The target is the DUF2087 domain-containing protein from Hyphomicrobiales.

Target sequence: MSALIEPRQLARVARCFDAKGRLQRWPSKRSDQLLVLWVVWWQLPGDRQMSEMDVSGLLKGWHDYEDYALLRRELVDLDLLRRTPDGRVYIKINQNMPEDAKQLAEMFG

Starting binder: SDEESKLLRVKQGAKAVRVAMGLGQEYAAAFMHEYLKKNGKEELLKKLEAVKDDADKLAEFIAEQVQSGEIDPEKLIEDARKWVIENLQ

The two are predicted to dock like this:
């Protein structure tokens, strides 16, 4: 499988971001959602513990409350963020970013 | 410091090359042609034409222009984003 994003998928996912690299909408296709989540993960600081409010503040660039709560939950479910059982501390998990996700993140990050 | 600035420039140039070439050779060449025209770099179009069909040479061409200062790597990346939105379906 090629490491490059198929052009039609690239166009769909690119429209989810603004020119400054902020996510402005959540795509409907799961394959697109996964790429979005990798880009969001890439943008998160990797050198500190974060509260739920810190994570929400970083994700809050989107206008729909459910979208940032969804993003936070998705990132935890995919082991891109770790949350303590009490929900007080979040830490970005280092993961091997796929090459297609890296291409997108370098474009929009 | 001068050394830190040079390292940042090298990193940004490498990123810009990866972004452009990540479109694939044919789309990278098309994007570069439009970029050079829009930015008044018509003198570079002949060089582009000479290398556009060889991915390694095209990547080297872009890297050389970033290194020489003819291409701003941050603007190239921004324009690649816009080009994808405008030209891919």
């Amino acid at each position: 499988m090629s490491a490059l994003i198929e052009p039609r998928q690239l166009a769909r996912v690119a429209r989810c971001f603004d020119a400054k690299g902020r996510l402005q909408r959540w795509p409907s296709k799961r394959s697109d959602q996964l790429l979005v989540l990798w880009v969001v993960w890439w943008q998160l600081p990797g050198d500190r513990q974060m509260s739920e409010m810190d994570v929400s503040g970083l994700l809050k660039g989107w206008h729909d409350y459910e979208d940032y709560a969804l993003l936070r939950r998705e990132l935890v479910d995919l082991d891109l963020l770790r949350r303590t059982p009490d929900g007080r501390v979040y830490i970005k998990i280092n993961q091997n970013m796929p090459e297609d996700a890296k291409q997108l993140a370098e474009m929009f990050g | 410091s001068d050394e830190e600035s040079k390292l940042l420039r090298v990193k940004q140039g490498a990123k810009a090359v990866r972004v452009a070439m990540g479109l694939g050779q044919e789309y990278a060449a098309a994007f570069m042609h439009e970029y050079l025209k829009k930015n008044g770099k018509e003198e570079l179009l002949k060089k582009l034409e000479a290398v556009k069909d060889d991915a390694d040479k095209l990547a080297e061409f872009i890297a050389e222009q970033v290194q020489s200062g003819e291409i701003d790597p941050e603007k190239l990346i921004e324009d690649a984003r816009k080009w994808v939105i405008e030209n891919l379906q």

All structures here are modelled, and every effect on binding is predicted from those models rather than measured.

## Round 1: R81E

Binder Arg81 hydrogen-bonds to the backbone of target Ala19 and Met107 and packs against both and Phe108. What R81E produces is much weaker predicted binding, with no reliable placement on the target. Glutamate cannot donate hydrogen bonds to backbone carbonyls, which probably removes an anchor. The starting binder remains the working design.

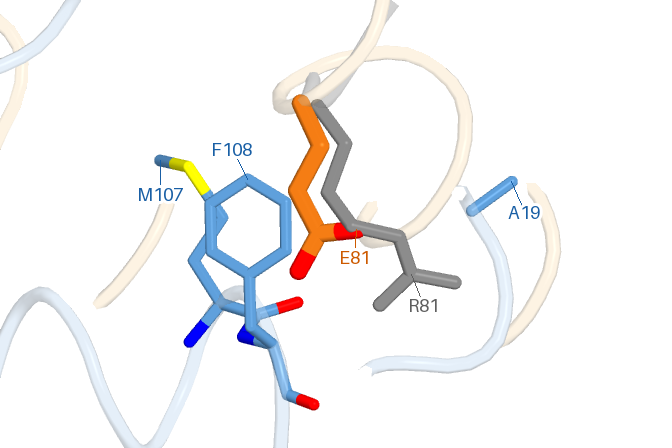
R81E overlaid on the earlier pose beside Ala19, Met107 and Phe108, with the old side chain gray, the new one orange and target residues blue. Throughout, dashed lines are the polar contacts of just the one model drawn; the text counts only contacts that most of the models share.

## Round 2: H33R

Binder His33, in helix 2, has no lasting target contact. If we introduce H33R, predicted binding holds about steady. Arginine finds no partner either, which likely explains the indifference, and His33 stays.

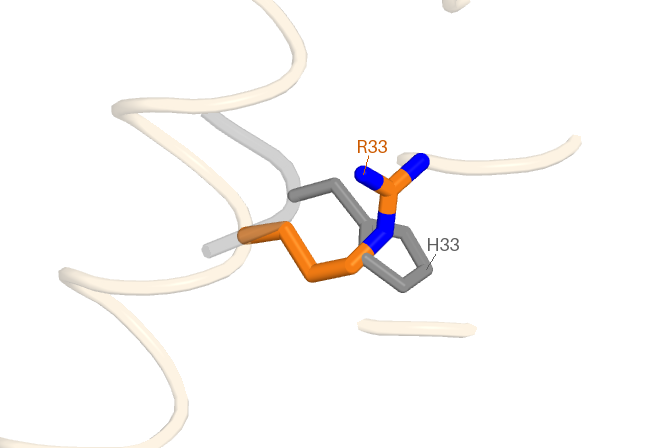
H33R, with no target residue close enough to draw.

## Round 3: K15Y

Binder Lys15, in helix 1, lies against target Glu106. K15Y on the target: probable severe impairment. The model gives no dependable complex, perhaps because a bulky neutral ring suits this acidic neighbor less than a flexible cation does. Lys15 is kept.

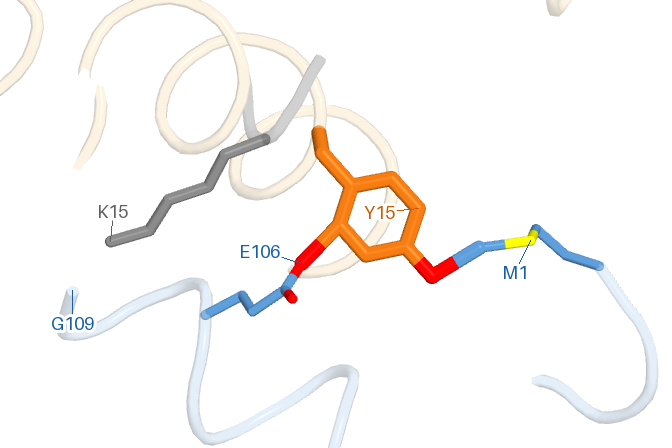
K15Y near target Met1, Glu106 and Gly109.

## Round 4: K15R/R81E/V84L

Alongside Lys15 and Arg81, this round alters binder Val84, which touches target Leu10 and Met107. As for K15R/R81E/V84L, the binder is predicted to end up binding far worse. No credible pose emerges, and the set is dropped. R81E has that effect alone, so the other changes cannot be judged here.

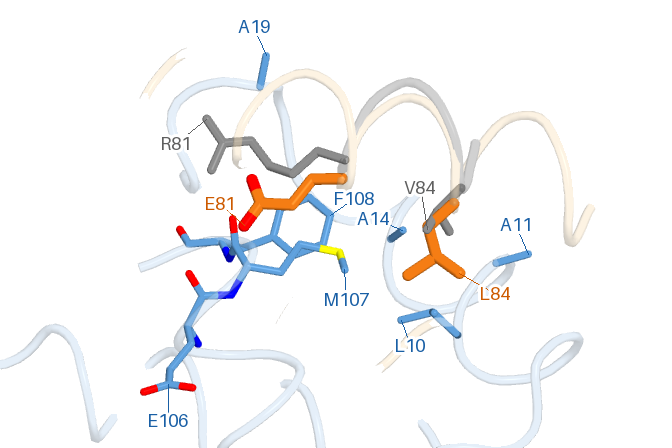
R81E and V84L overlaid on the earlier pose, near target Leu10, Ala19, Met107 and Phe108.

## Round 5: R18E/Y27K/L88Y

Binder Arg18 forms a salt bridge with target Glu106, while binder Tyr27 and Leu88 rest on target Pro7. Note: R18E/Y27K/L88Y is expected to weaken the complex greatly. Its pose is uncertain, and none of the changes is kept. Repulsion between the new glutamate and Glu106 is plausible but not isolated.

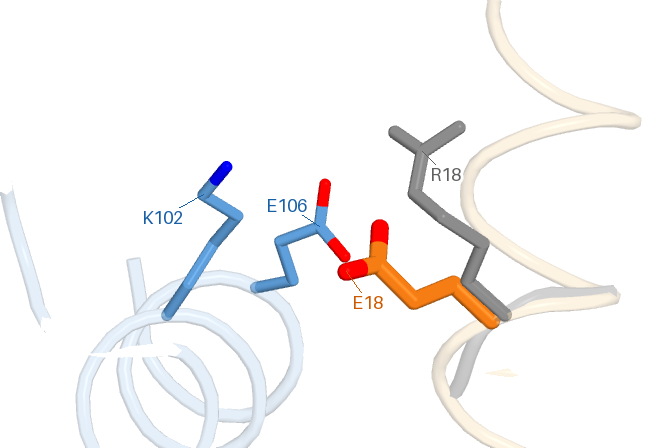
R18E overlaid on the earlier pose, near target Lys102 and Glu106.

## Round 6: V84L

Binder Val84, in helix 5, sits against target Leu10 and Met107. What V84L produces by itself is weaker predicted binding. Leucine keeps both contacts and adds target Ala11, but its extra bulk may crowd an already snug site. Valine stays.

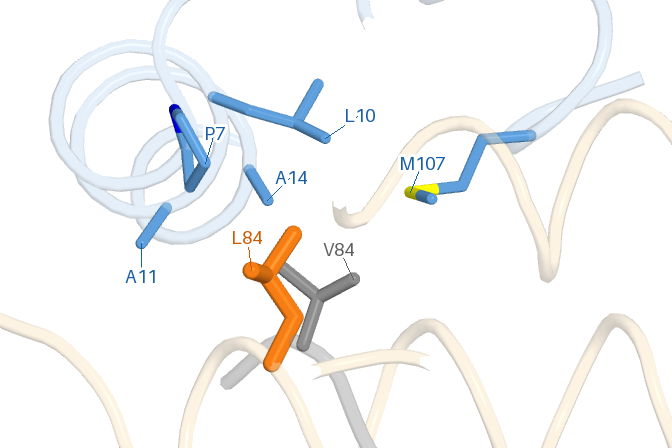
V84L among target Pro7, Leu10, Ala11, Ala14 and Met107.

## Round 7: I77E

Binder Ile77, also in helix 5, leans on target Met107. If we introduce I77E, the model shows roughly steady binding. Glutamate makes no stable contact, binder Leu23 settles against Met107, and binder Lys15, Arg18 and Val19 lose target Glu106. The contacts do not readily explain why this costs so little. The change is not adopted.

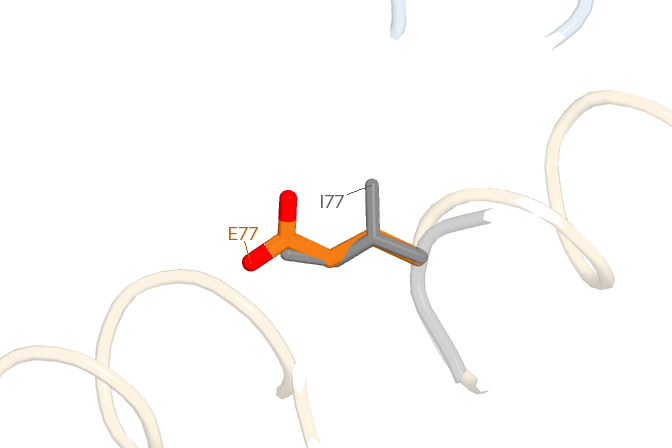
I77E with the old binder overlaid on the new pose and no target residue close enough to draw.

## Round 8: Y27V/R81M/I85Y

Binder Tyr27 touches target Pro7, binder Arg81 bonds to the target backbone, and binder Ile85 covers target Ala14. Y27V/R81M/I85Y on the target: probable heavy impairment. The binder cannot be placed with confidence, and the set is discarded. Methionine lacks arginine's hydrogen-bond donors, though any of the changes could be responsible.

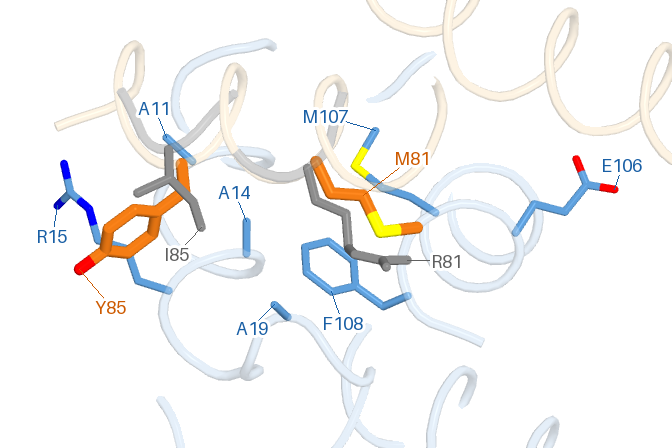
R81M and I85Y overlaid on the earlier pose, near target Ala14, Ala19, Met107 and Phe108.

## Round 9: I85Y

Binder Ile85, over target Ala14, now changes alone. As for I85Y, the binder ends up binding far worse in the prediction, again without a trustworthy pose. The surface over this alanine probably accommodates a branched aliphatic side chain better than a long aromatic one. Ile85 remains.

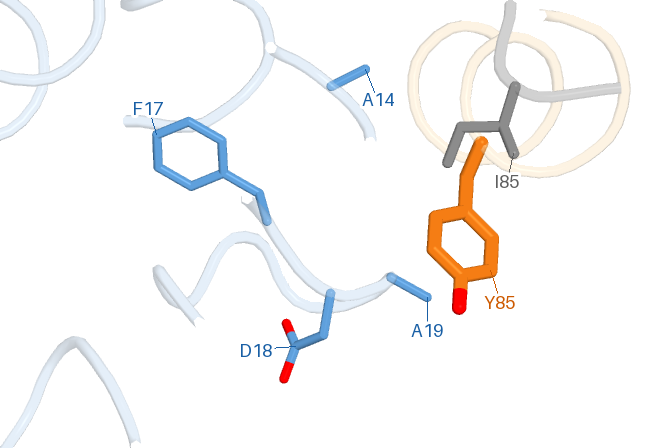
I85Y near target Ala14, Phe17, Asp18 and Ala19.

## Round 10: L23I/Y35F/E60K

Binder Leu23 grazes target Leu10, Gln103 and Met107, while binder Tyr35 and Glu60 make no regular contact. Note: L23I/Y35F/E60K is expected to strengthen the complex, and it becomes the working design.

Ile23 only brushes Met107, and Phe35 and Lys60 stay off the interface. Elsewhere, binder Glu78 gains contact with target Lys20, and binder Tyr27 leaves target Pro7. The binder may have seated itself a little differently, but no single change can be credited.

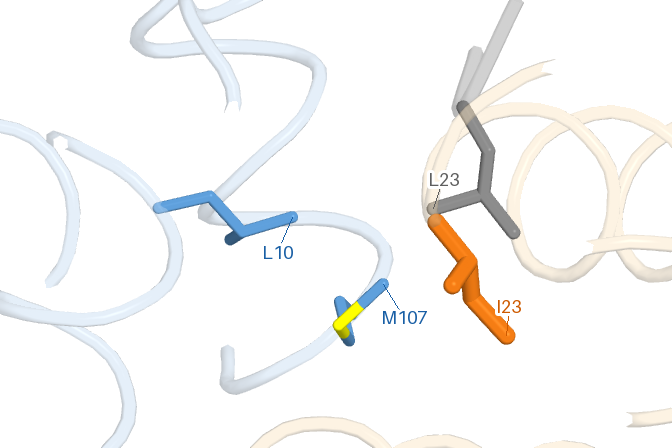
L23I near target Leu10 and Met107.

## Round 11: Q89V

Gln89, the binder's last residue, lightly touches target Arg8 and Ala11. What Q89V produces is weaker computed binding. Valine keeps those faint contacts and adds one with target Pro7, which does not explain the loss. A polar residue may simply suit the chain end better, and Gln89 stays.

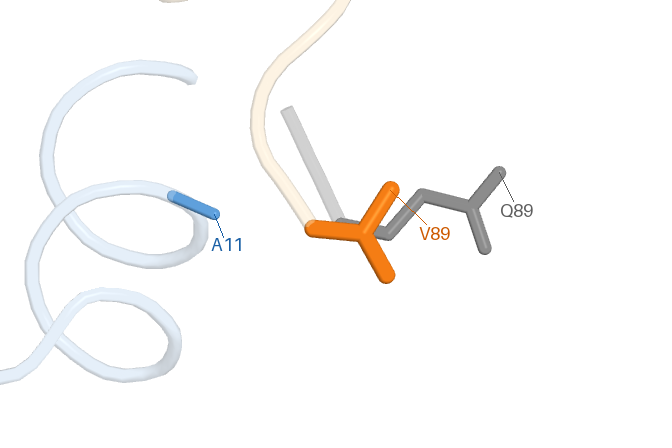
Q89V beside target Ala11.

## Round 12: V84M

Binder Val84 still meets target Leu10 and Met107. If we introduce V84M, we see much looser predicted binding. Methionine trades Leu10 for target Phe108. Binder Gly22 loses its backbone hydrogen bond to target Gln103, and binder Ile85 comes off target Ala14. Like leucine, methionine seems too large here, and it is not kept.

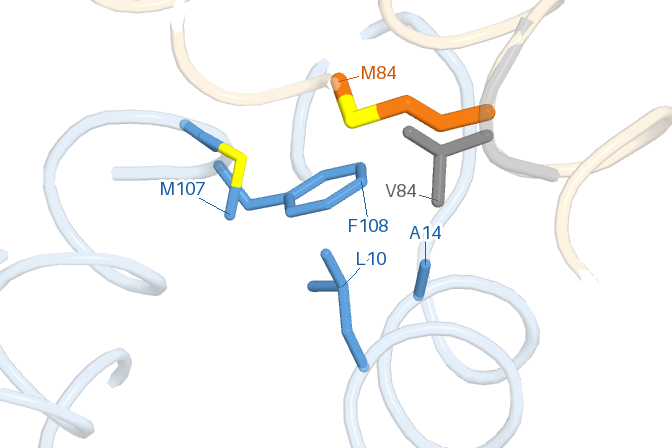
V84M among target Leu10, Ala14, Met107 and Phe108.

## Round 13: K15H/R81G/I85W

In the working design, Lys15 just reaches target Glu106, Arg81 retains its hydrogen bonds to the target backbone, and Ile85 contacts target Ala14, Asp18 and Phe108. K15H/R81G/I85W on the target: probable severe impairment. No convincing complex forms, and the set is dropped. Removing the arginine and putting a large ring at position 85 both echo earlier losses, but their shares cannot be separated.

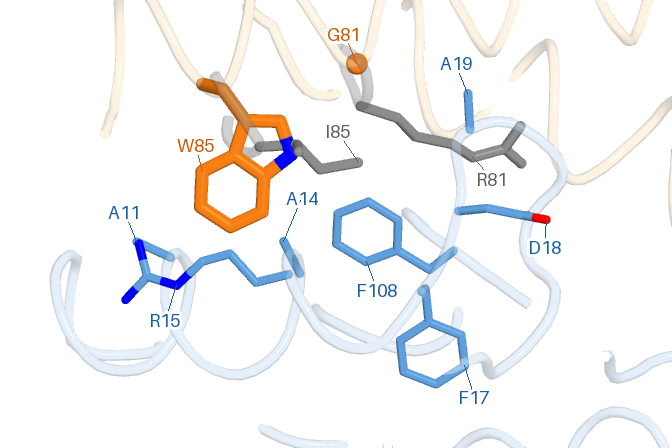
I85W and R81G near target Ala14, Asp18, Ala19 and Phe108.

## Round 14: L88Y

Binder Leu88, just past helix 5, now packs against target Leu10 and Ala11, and its backbone hydrogen-bonds to target Arg15. As for L88Y, the binder is expected to bind far worse, with no secure placement. Tyrosine is probably too long and rigid for this small nonpolar patch. Leucine is retained.

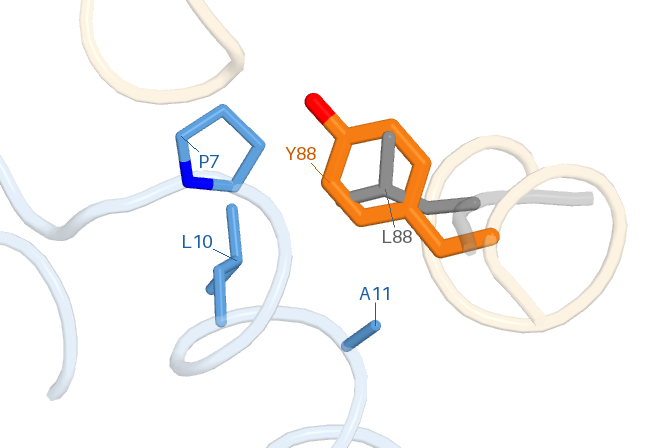
L88Y near target Pro7, Leu10 and Ala11.

## Round 15: E78K

Binder Glu78 lies against target Ala19 and Lys20, forming a salt bridge with the latter. Note: E78K is expected to weaken the complex. The new lysine merely skims Ala19, probably because an attraction to Lys20 has become a repulsion. Glu78 stays.

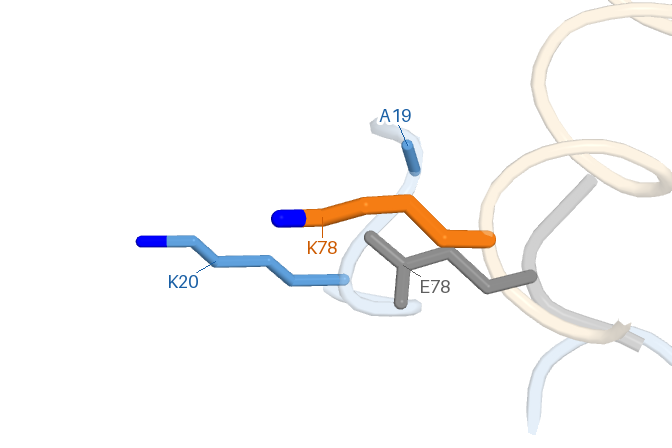
E78K beside target Ala19 and Lys20.

## Round 16: I77L

Binder Ile77 now makes only marginal contact with target Met107. What I77L produces is tighter predicted binding. Leucine packs against the methionine, perhaps because it branches farther from the backbone. Since glutamate was tolerated earlier, this contact looks helpful rather than essential. I77L joins the working design.

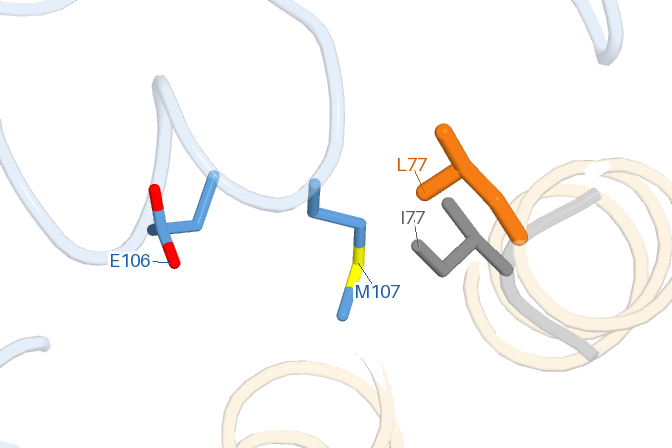
I77L near target Glu106 and Met107.

## Round 17: L88Q

Binder Leu88 covers target Leu10 and Ala11, with a backbone hydrogen bond to target Arg15. If we introduce L88Q, modelled binding becomes much looser. Glutamine keeps only Ala11, and binder Arg81 loses touch with target Gly21. Together with the tyrosine result, this suggests the site needs both leucine's size and its nonpolar character. The change is dropped.

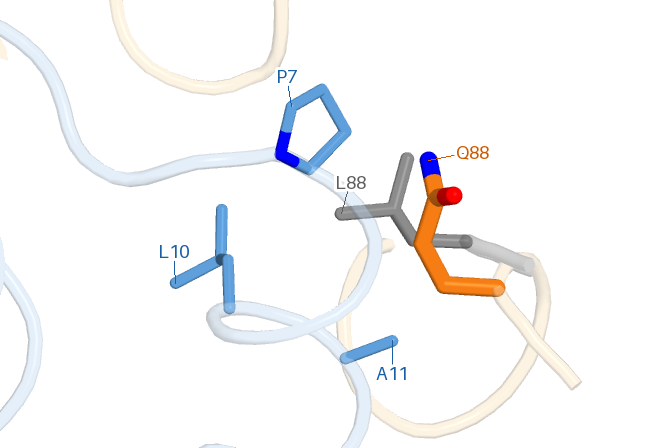
L88Q near target Pro7, Leu10 and Ala11.

## Round 18: Y27N

Binder Tyr27, in helix 2, no longer has a consistent target contact. Y27N on the target: probable improvement. Asparagine has no such contact either, so the interface does not explain the gain, which may arise within the binder. Y27N is carried into the working design.

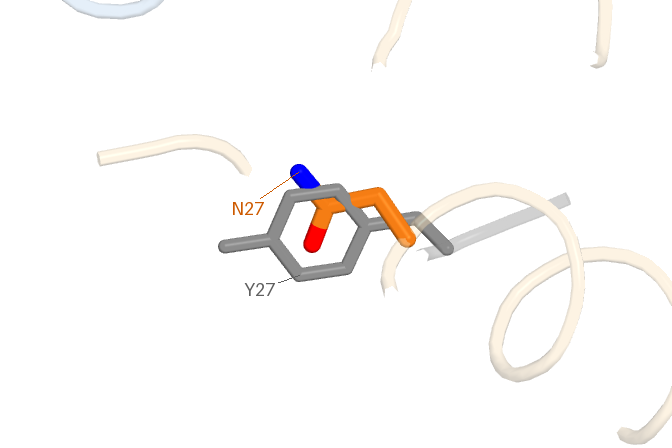
Y27N, with no target residue close enough to draw.

## Round 19: V84M

In the updated working design, Val84 again rests on target Leu10 and Met107. As for V84M, the binder ends up with far worse predicted binding. Methionine holds both contacts this time, but binder Glu78 loses its packing and salt bridge with target Lys20, and binder Ile85 again leaves target Ala14. The longer side chain probably displaces helix 5, and valine stays.

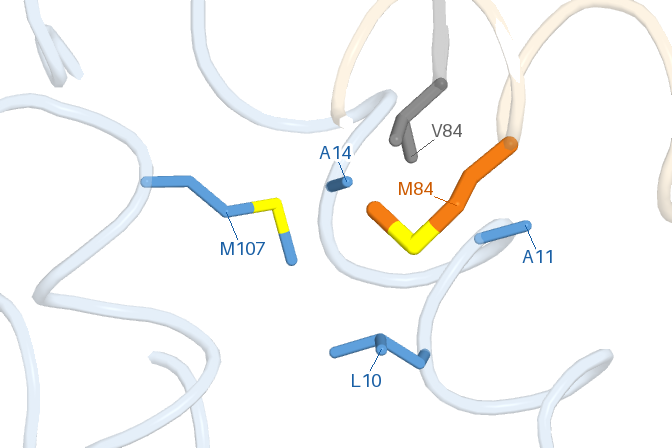
V84M among target Leu10, Ala11, Ala14 and Met107.

## Final design

The best design carries L23I/Y27N/Y35F/E60K/I77L. It is predicted to bind far better than the starting binder, and its interface is modelled with confidence.

Final binder: SDEESKLLRVKQGAKAVRVAMGIGQENAAAFMHEFLKKNGKEELLKKLEAVKDDADKLAKFIAEQVQSGEIDPEKLLEDARKWVIENLQ

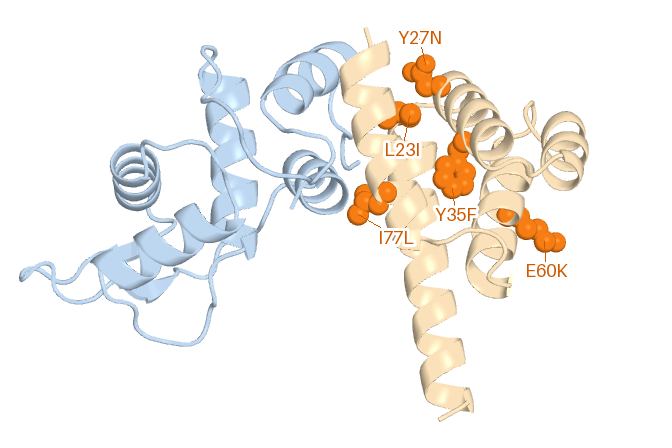
The final complex, with the target pale blue, the binder pale orange and side chains that differ from the start as orange spheres.

## What the predictions favor

Binder helix 5 and the tail after it carry most of the interface. The predictions favor arginine at 81, hydrogen-bonded to the backbone of target Ala19 and Met107, and glutamate at 78, paired with target Lys20. Around these they favor closely fitted aliphatic side chains: Leu77 on target Met107, Val84 on Leu10 and Met107, Ile85 on Ala14, Asp18 and Phe108, and Leu88 on Leu10 and Ala11.

On binder helix 1, Lys15 and Arg18 offer positive charge to target Glu106, and the Gly22 backbone bonds to target Gln103, although Arg18 is never changed alone and Gly22 never at all. Outside the main contacts, asparagine is preferred to tyrosine at 27, and glutamine to valine at 89.

The predictions argue against reversing the charge at 78 or 81, enlarging Val84, placing tyrosine at 15, 85 or 88, and making position 88 polar.